Client: My target is the ribonuclease P protein component from the Bacteroidota/Chlorobiota group: MAALQEQALSGGGPRGTNRLPRAFRLRRQRLIRPLFDRSRTDVGTIAKGCVRLLYRIVPRCEVGVNVPVQVGFSAGRQARRAVVRNRIRRLLRETYRLHQHPLVALFRNRSDTLTLMILYRADPAAARECIRRDLPRALQRLTEQLKNTLLEG

My starting nanobody is: QVQLQESGGGLVQAGGSLRLSCTASGRTDDIETMGWFRQAPGKEREFVATVELDNGGTDYADSVKGRFTISRDNAKNTVYLQMNSLKPEDTAVYYCAASDLNVNDLEELFDYWGQGTQVTVSS

What is the site like?

Consultant: Target arginines, including R27, R77, R85 and R89, surround a hydrophobic patch at I32, F36 and M117. The binder's CDR3 loop meets them with acidic and nonpolar side chains. Numbering is sequential along each chain, with no antibody scheme. All structures and binding outcomes here are computed, and none is measured.

Client: The first step changes the binder's CDR3, where V103 rests on target I32 and L109 on F36 and M117. Tell me if V103I/L109E compromises binding.

Consultant: Yes, predicted binding is severely compromised, and no reliable pose emerges. A charge on the hydrophobic patch is the likely problem, though the mutations aren't separated.

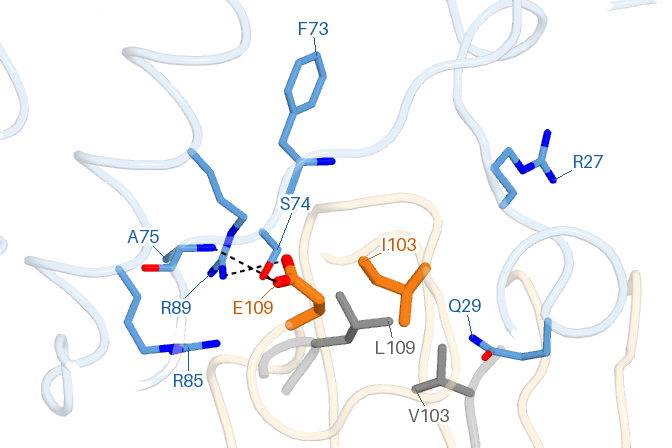
V103I/L109E near target S74, R85 and R89, with old side chains gray, new ones orange and target residues blue. Dashes in these pictures mark polar contacts in a single prediction; the discussion ignores those that don't recur across predictions.

Client: In CDR3, L101 lies against target R27 and I32, and F110's backbone hydrogen-bonds to R85. Is binding preserved, improved or reduced following L101Y/F110H?

Consultant: Reduced, in the prediction. The binder's placement is uncertain, but both replacements add polarity, which may be unwelcome here.

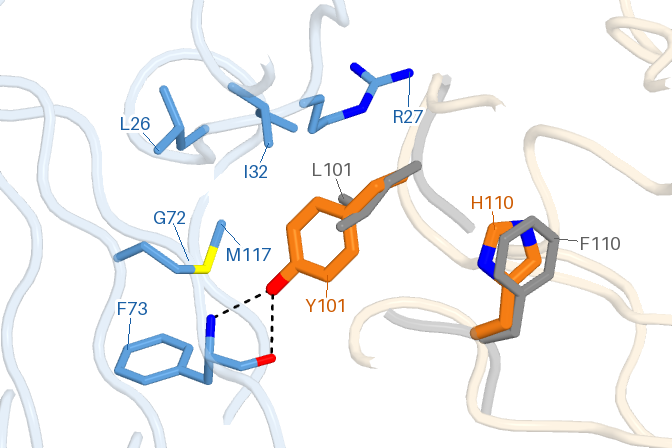
L101Y/F110H with target L26, I32 and M117.

Client: D30 in CDR1 grazes target R22 and R27, and D100 in CDR3 forms a salt bridge with R89. Would ordering D30E/D100E/L101G/F110Y give me a better binder?

Consultant: No, a worse one is expected, with no dependable pose. Glycine may forfeit L101's packing, but four simultaneous changes obscure the cause.

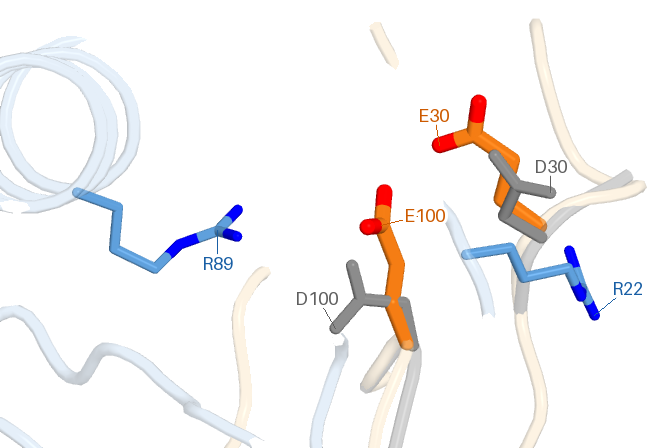
D30E and D100E overlaid on the earlier pose, with target R22 and R89.

Client: In CDR3, N104 touches target Q29 and hydrogen-bonds to R33, while D111 pairs with R85 and R89. What verdict would you give N104T/D111R?

Consultant: Unfavourable; predicted binding goes down. The new contacts are unresolved, though an arginine facing two target arginines would plausibly be repelled.

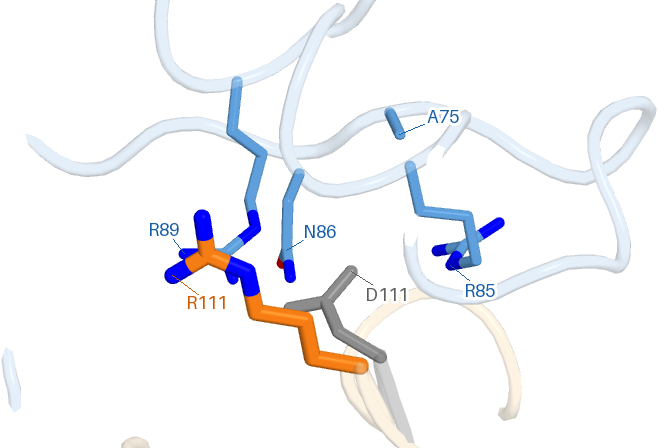
D111R overlaid on the earlier pose, with target R85, N86 and R89.

Client: Binder N102 makes backbone-to-backbone hydrogen bonds with target R27 and Q29 and leans on R28; D105 pairs with R33. Is D100T/N102K/D105N/D111Y better than the current lead?

Consultant: No, it's predicted to be far poorer, without a settled pose. Removing three salt-bridging acids and adding lysine probably spoils the charge match.

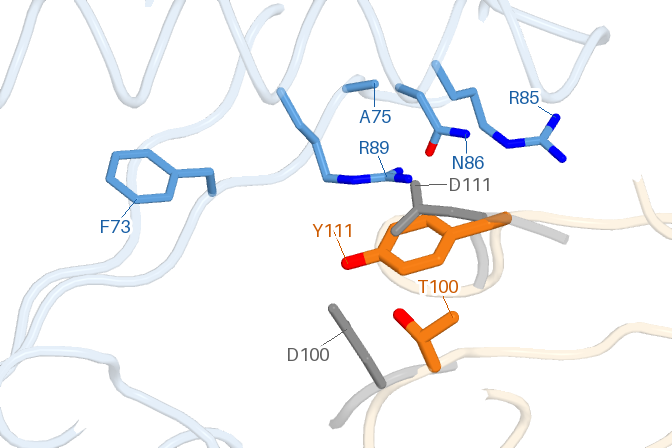
D100T and D111Y with target R85, N86 and R89.

Client: E52 in CDR2 has no stable contact, and N102 runs along target R27 to Q29. Tell me if E52R/N102E compromises binding.

Consultant: It doesn't; it greatly strengthens predicted binding, and this becomes the current lead. E102 keeps the backbone bonds, adding a salt bridge to target R28 and a hydrogen bond to Q29's backbone. Binder E108 and L109 gain contacts with target S74. R52 only brushes Q29, so E102 looks the likelier contributor, although neither is tested alone.

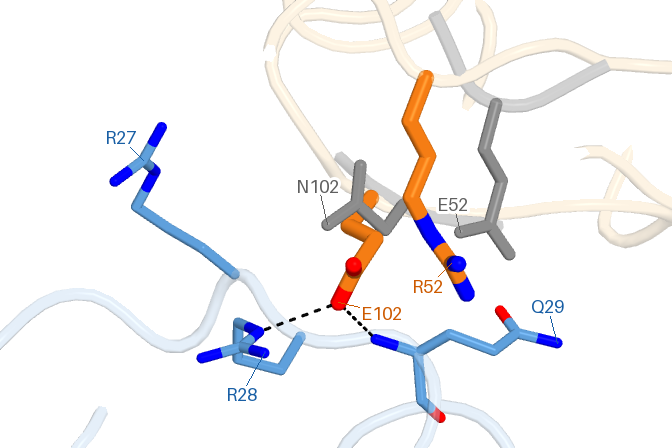
E52R/N102E with target R27, R28 and Q29.

Client: Beside that new E102, V103 still sits on target I32. Is binding preserved, improved or reduced following E102R/V103H?

Consultant: Sharply reduced, by prediction, with no trustworthy pose. Arginine may repel target R27 and R28, and histidine may suit I32 less than valine does.

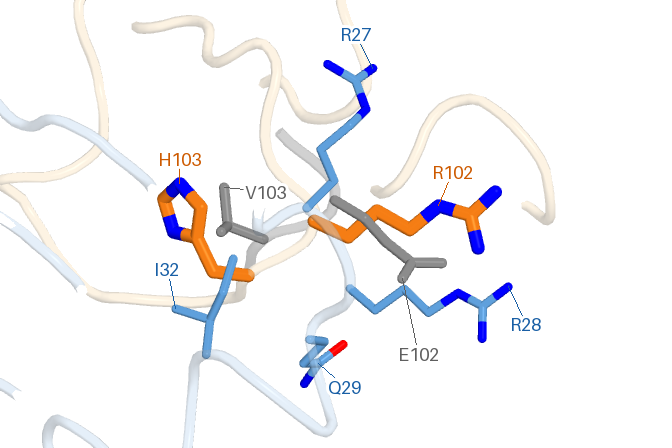
E102R/V103H with target R27, R28, Q29 and I32.

Client: Binder D100 and D105 pair with target R89 and R33, respectively. Would ordering D100Y/D105N give me a better binder?

Consultant: No, a much worse one is expected. Its placement is unclear; losing two acids or crowding position 100 with a ring could be responsible.

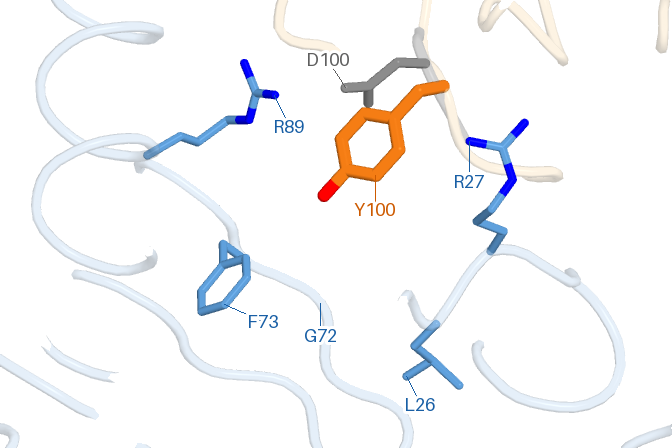
D100Y with target R27, F73 and R89.

Client: Binder E32 in CDR1 pairs with target R27, and D100 with R89. D54 in CDR2 lacks a steady partner, while L106 in CDR3 touches R33 and F36. What is your verdict on E32D/D54K/D100E/L106I?

Consultant: Favourable; computed binding goes up, and all four join the current lead. I106 keeps target F36, E100's backbone bonds to R27, and R52 gains a hydrogen bond to Q29. D32 and K54 have no steady partners, and the salt bridges from binder positions 32, 100 and 102 drop out, so the contacts don't readily explain the gain.

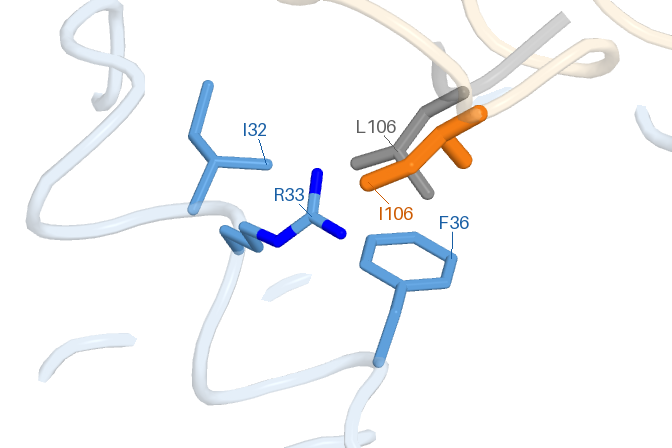
L106I with target I32, R33 and F36.

Client: Binder D30 skims target R27, and E100's backbone bonds to it. In CDR3, L109 meets F36 and S74, and Y112 meets A82. Does D30G/E100L/L109G/Y112E beat the current lead?

Consultant: No, it's modelled as far poorer and can't be placed reliably. Stripping away L109's side chain probably leaves a gap over target F36, though the other mutations may contribute.

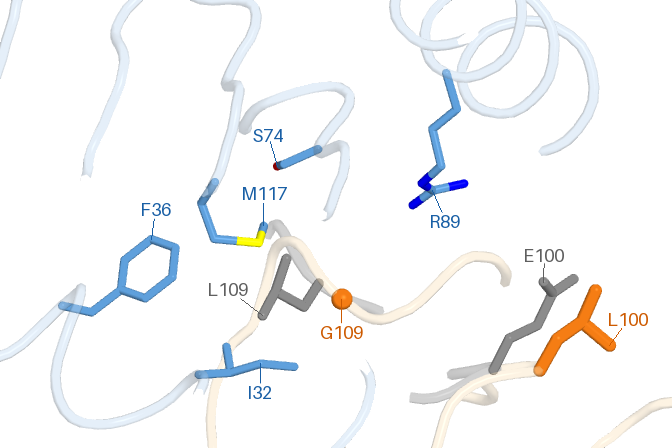
E100L and L109G with target F36, S74 and R89.

Client: Binder E108 pairs with target R77 and R121, hydrogen-bonds to S74 and R85, and touches G76; D105 pairs with R33. Tell me if D105N/E108N compromises binding.

Consultant: Yes, predicted binding suffers heavily, leaving no clear pose. Neutral asparagines cannot replace those salt bridges, which probably matters.

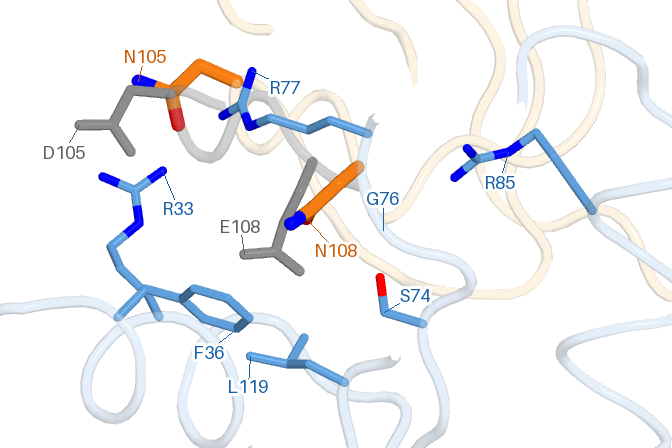
D105N/E108N with target R33, S74 and R77.

Client: With D105 still on target R33, and L109 on F36 and S74, is binding preserved, improved or reduced following D105E/L109W?

Consultant: Greatly reduced, in the prediction. The geometry is uncertain, but since position 105 keeps its charge, I suspect tryptophan's bulk.

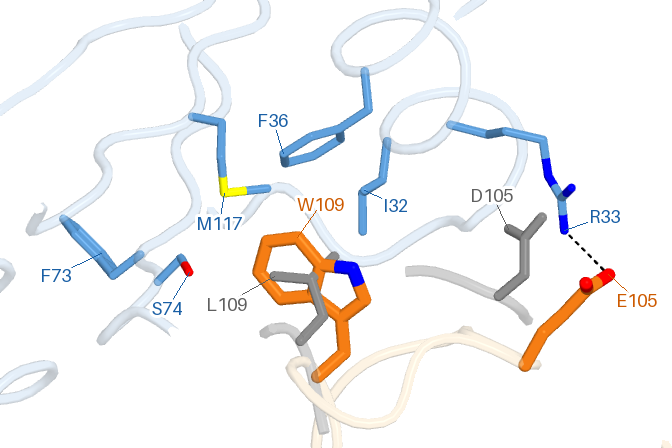
D105E/L109W with target R33, F36 and M117.

Client: Binder L101 contacts target R27 and I32, and E102 lines R27 to Q29. Would ordering L101Q/E102Y give me a better binder?

Consultant: No, expect a far worse one, with no convincing pose. It may miss both leucine's nonpolar packing and the acid beside the target's arginines.

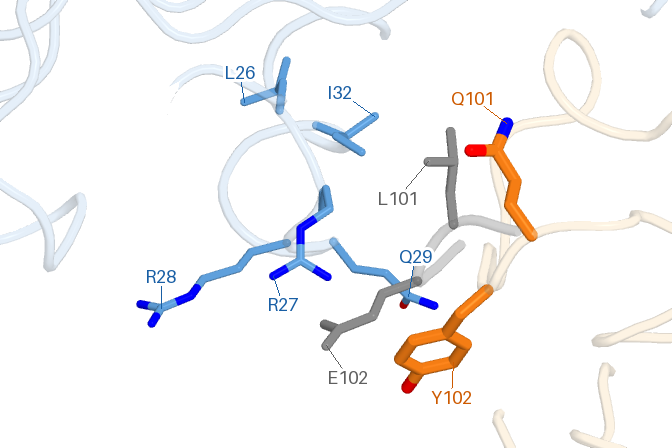
L101Q/E102Y with target R27, R28 and I32.

Client: Binder N104 now hydrogen-bonds to target Q29, D105 pairs with R33, and L101 and L109 cover the hydrophobic patch. What verdict would you give L101N/N104G/D105V/L109N?

Consultant: Unfavourable; modelled binding falls steeply and the binder shifts. N101 bonds to target F73's backbone and N109 to S74, V105 meets Q29 and I32, and G104 loses contact. Binder E100 and E102 lose their backbone bonds to R27. New polar bonds apparently cannot make up for these losses and the leucines' packing.

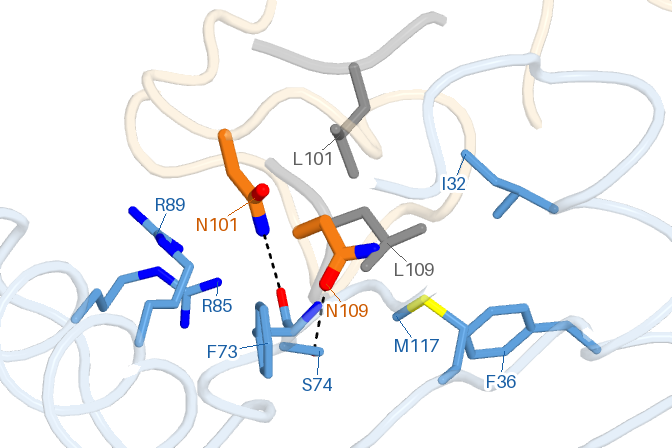
L101N and L109N with target I32, F36, F73 and S74.

Client: Binder R52 hydrogen-bonds to target Q29, and E102's backbone to R27 and Q29. Is R52E/E102P better than the current lead?

Consultant: No, it's predicted to be much poorer. E52 only grazes Q29, and P102 touches R27 without either backbone bond. Proline lacks an amide hydrogen and restricts the loop, which likely breaks that pairing.

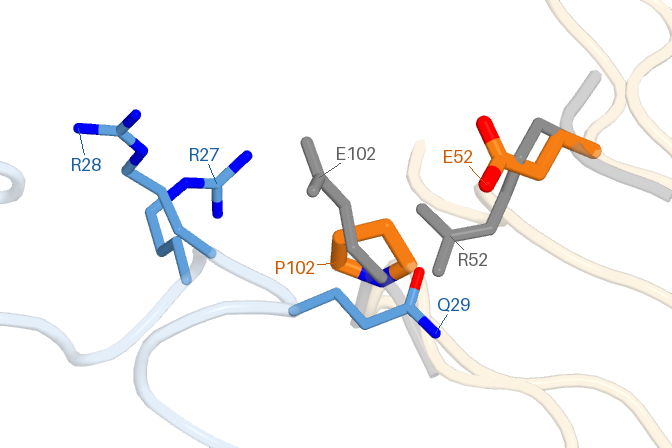
R52E/E102P with target R27, R28 and Q29.

Client: Binder R52, E100 and E102 hold the target's R27 to Q29 stretch, and Y112 rests on A82. Tell me if R52F/E100S/E102L/Y112E compromises binding.

Consultant: Yes, computed binding drops a long way. L102 keeps the backbone bonds and E112 bonds to target N86, but F52 loses Q29 and S100 scarcely reaches R27 or R89. Backbone pairing alone seems insufficient; the side chains probably count too.

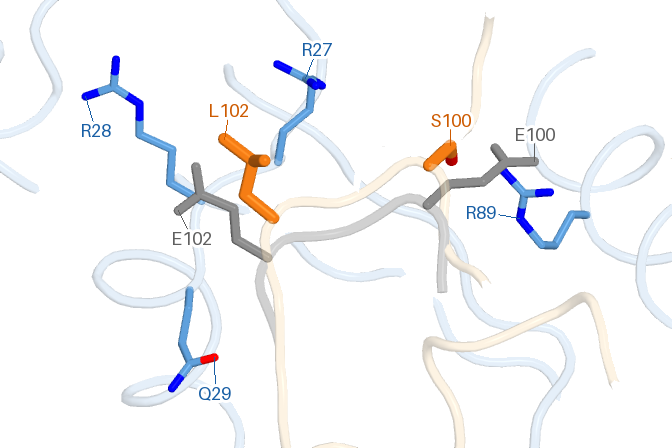
E100S and E102L with target R27, R28, Q29 and R89.

Client: Binder L101 lies on target R27 and I32, and N104 bonds to Q29. Is binding preserved, improved or reduced following L101F/N104R?

Consultant: Improved, in the prediction, making this the current lead. F101 nestles against target L26, I32, G72 and M117, while R104 merely brushes Q29. Binder D30 gains a salt bridge to R25, and D105 loses its bridge to R33. Fuller hydrophobic packing is the likely benefit, though this step doesn't isolate it.

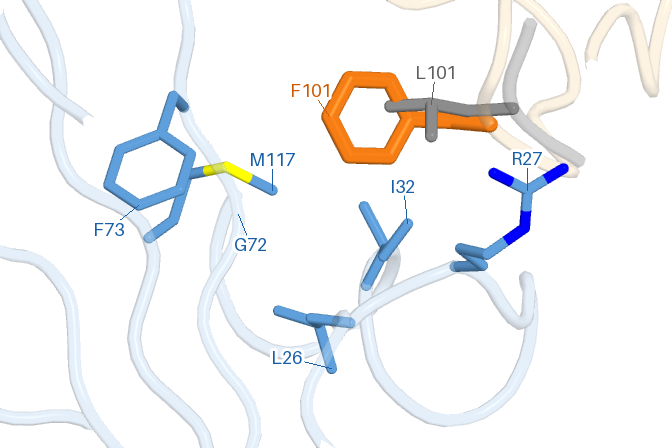
L101F with target L26, I32, G72 and M117.

Client: F101 occupies that pocket, R104 and F110 lightly touch target Q29 and R85, respectively, and D111 pairs with R85 and R89. Would ordering F101Y/R104K/F110D/D111E give me a better binder?

Consultant: No, a much worse one is predicted, with its pose unresolved. Both variants with Y101 lose ground, suggesting the hydroxyl fits poorly, but both also replace F110.

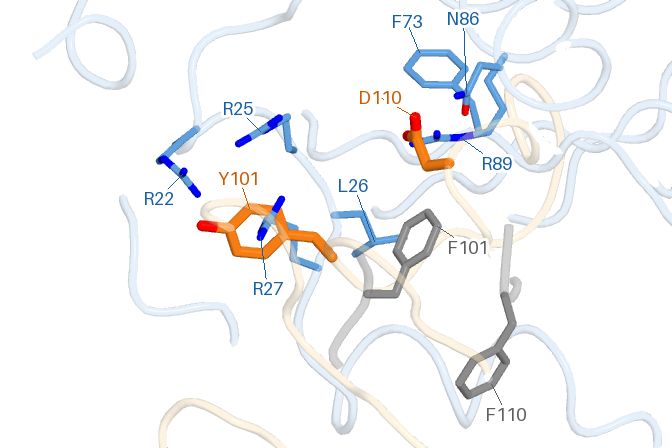
F101Y and F110D overlaid on the earlier pose, with target L26, R27, F73 and R89.

Client: Which design is best overall?

Consultant: The one carrying E32D/E52R/D54K/D100E/L101F/N102E/N104R/L106I, predicted to bind far better than the start: QVQLQESGGGLVQAGGSLRLSCTASGRTDDIDTMGWFRQAPGKEREFVATVRLKNGGTDYADSVKGRFTISRDNAKNTVYLQMNSLKPEDTAVYYCAASEFEVRDIEELFDYWGQGTQVTVSS

Its interface is confidently modelled, and in this complex binder D32 and E100 do form salt bridges with target R27 and R89.

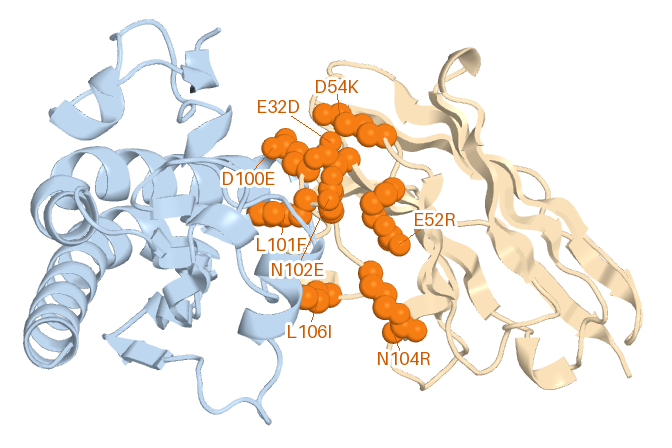
The whole final complex, with the target pale blue, the binder pale orange and side chains that differ from the start as orange spheres.

Client: What does this target want from a binder?

Consultant: The predictions favour a CDR3 with a nonpolar centre and acidic edges. Binder F101, V103, I106 and L109 cover target L26, I32, F36 and M117. E102 pairs its backbone with target R27 and Q29, supported by R52's bond to Q29. Binder acids at 100, 108 and 111 meet target R77, R85, R89 and R121, while Y112 rests on A82 and N86. Keeping D105 is prudent, since every variant changing it fares worse, although its salt bridge doesn't persist.

Because mutations always come in groups, these preferences are inferences. They argue against stripping acids from CDR3, putting polar residues or glycine at 101 or 109, enlarging 109 to tryptophan, or placing proline or a positive charge at 102.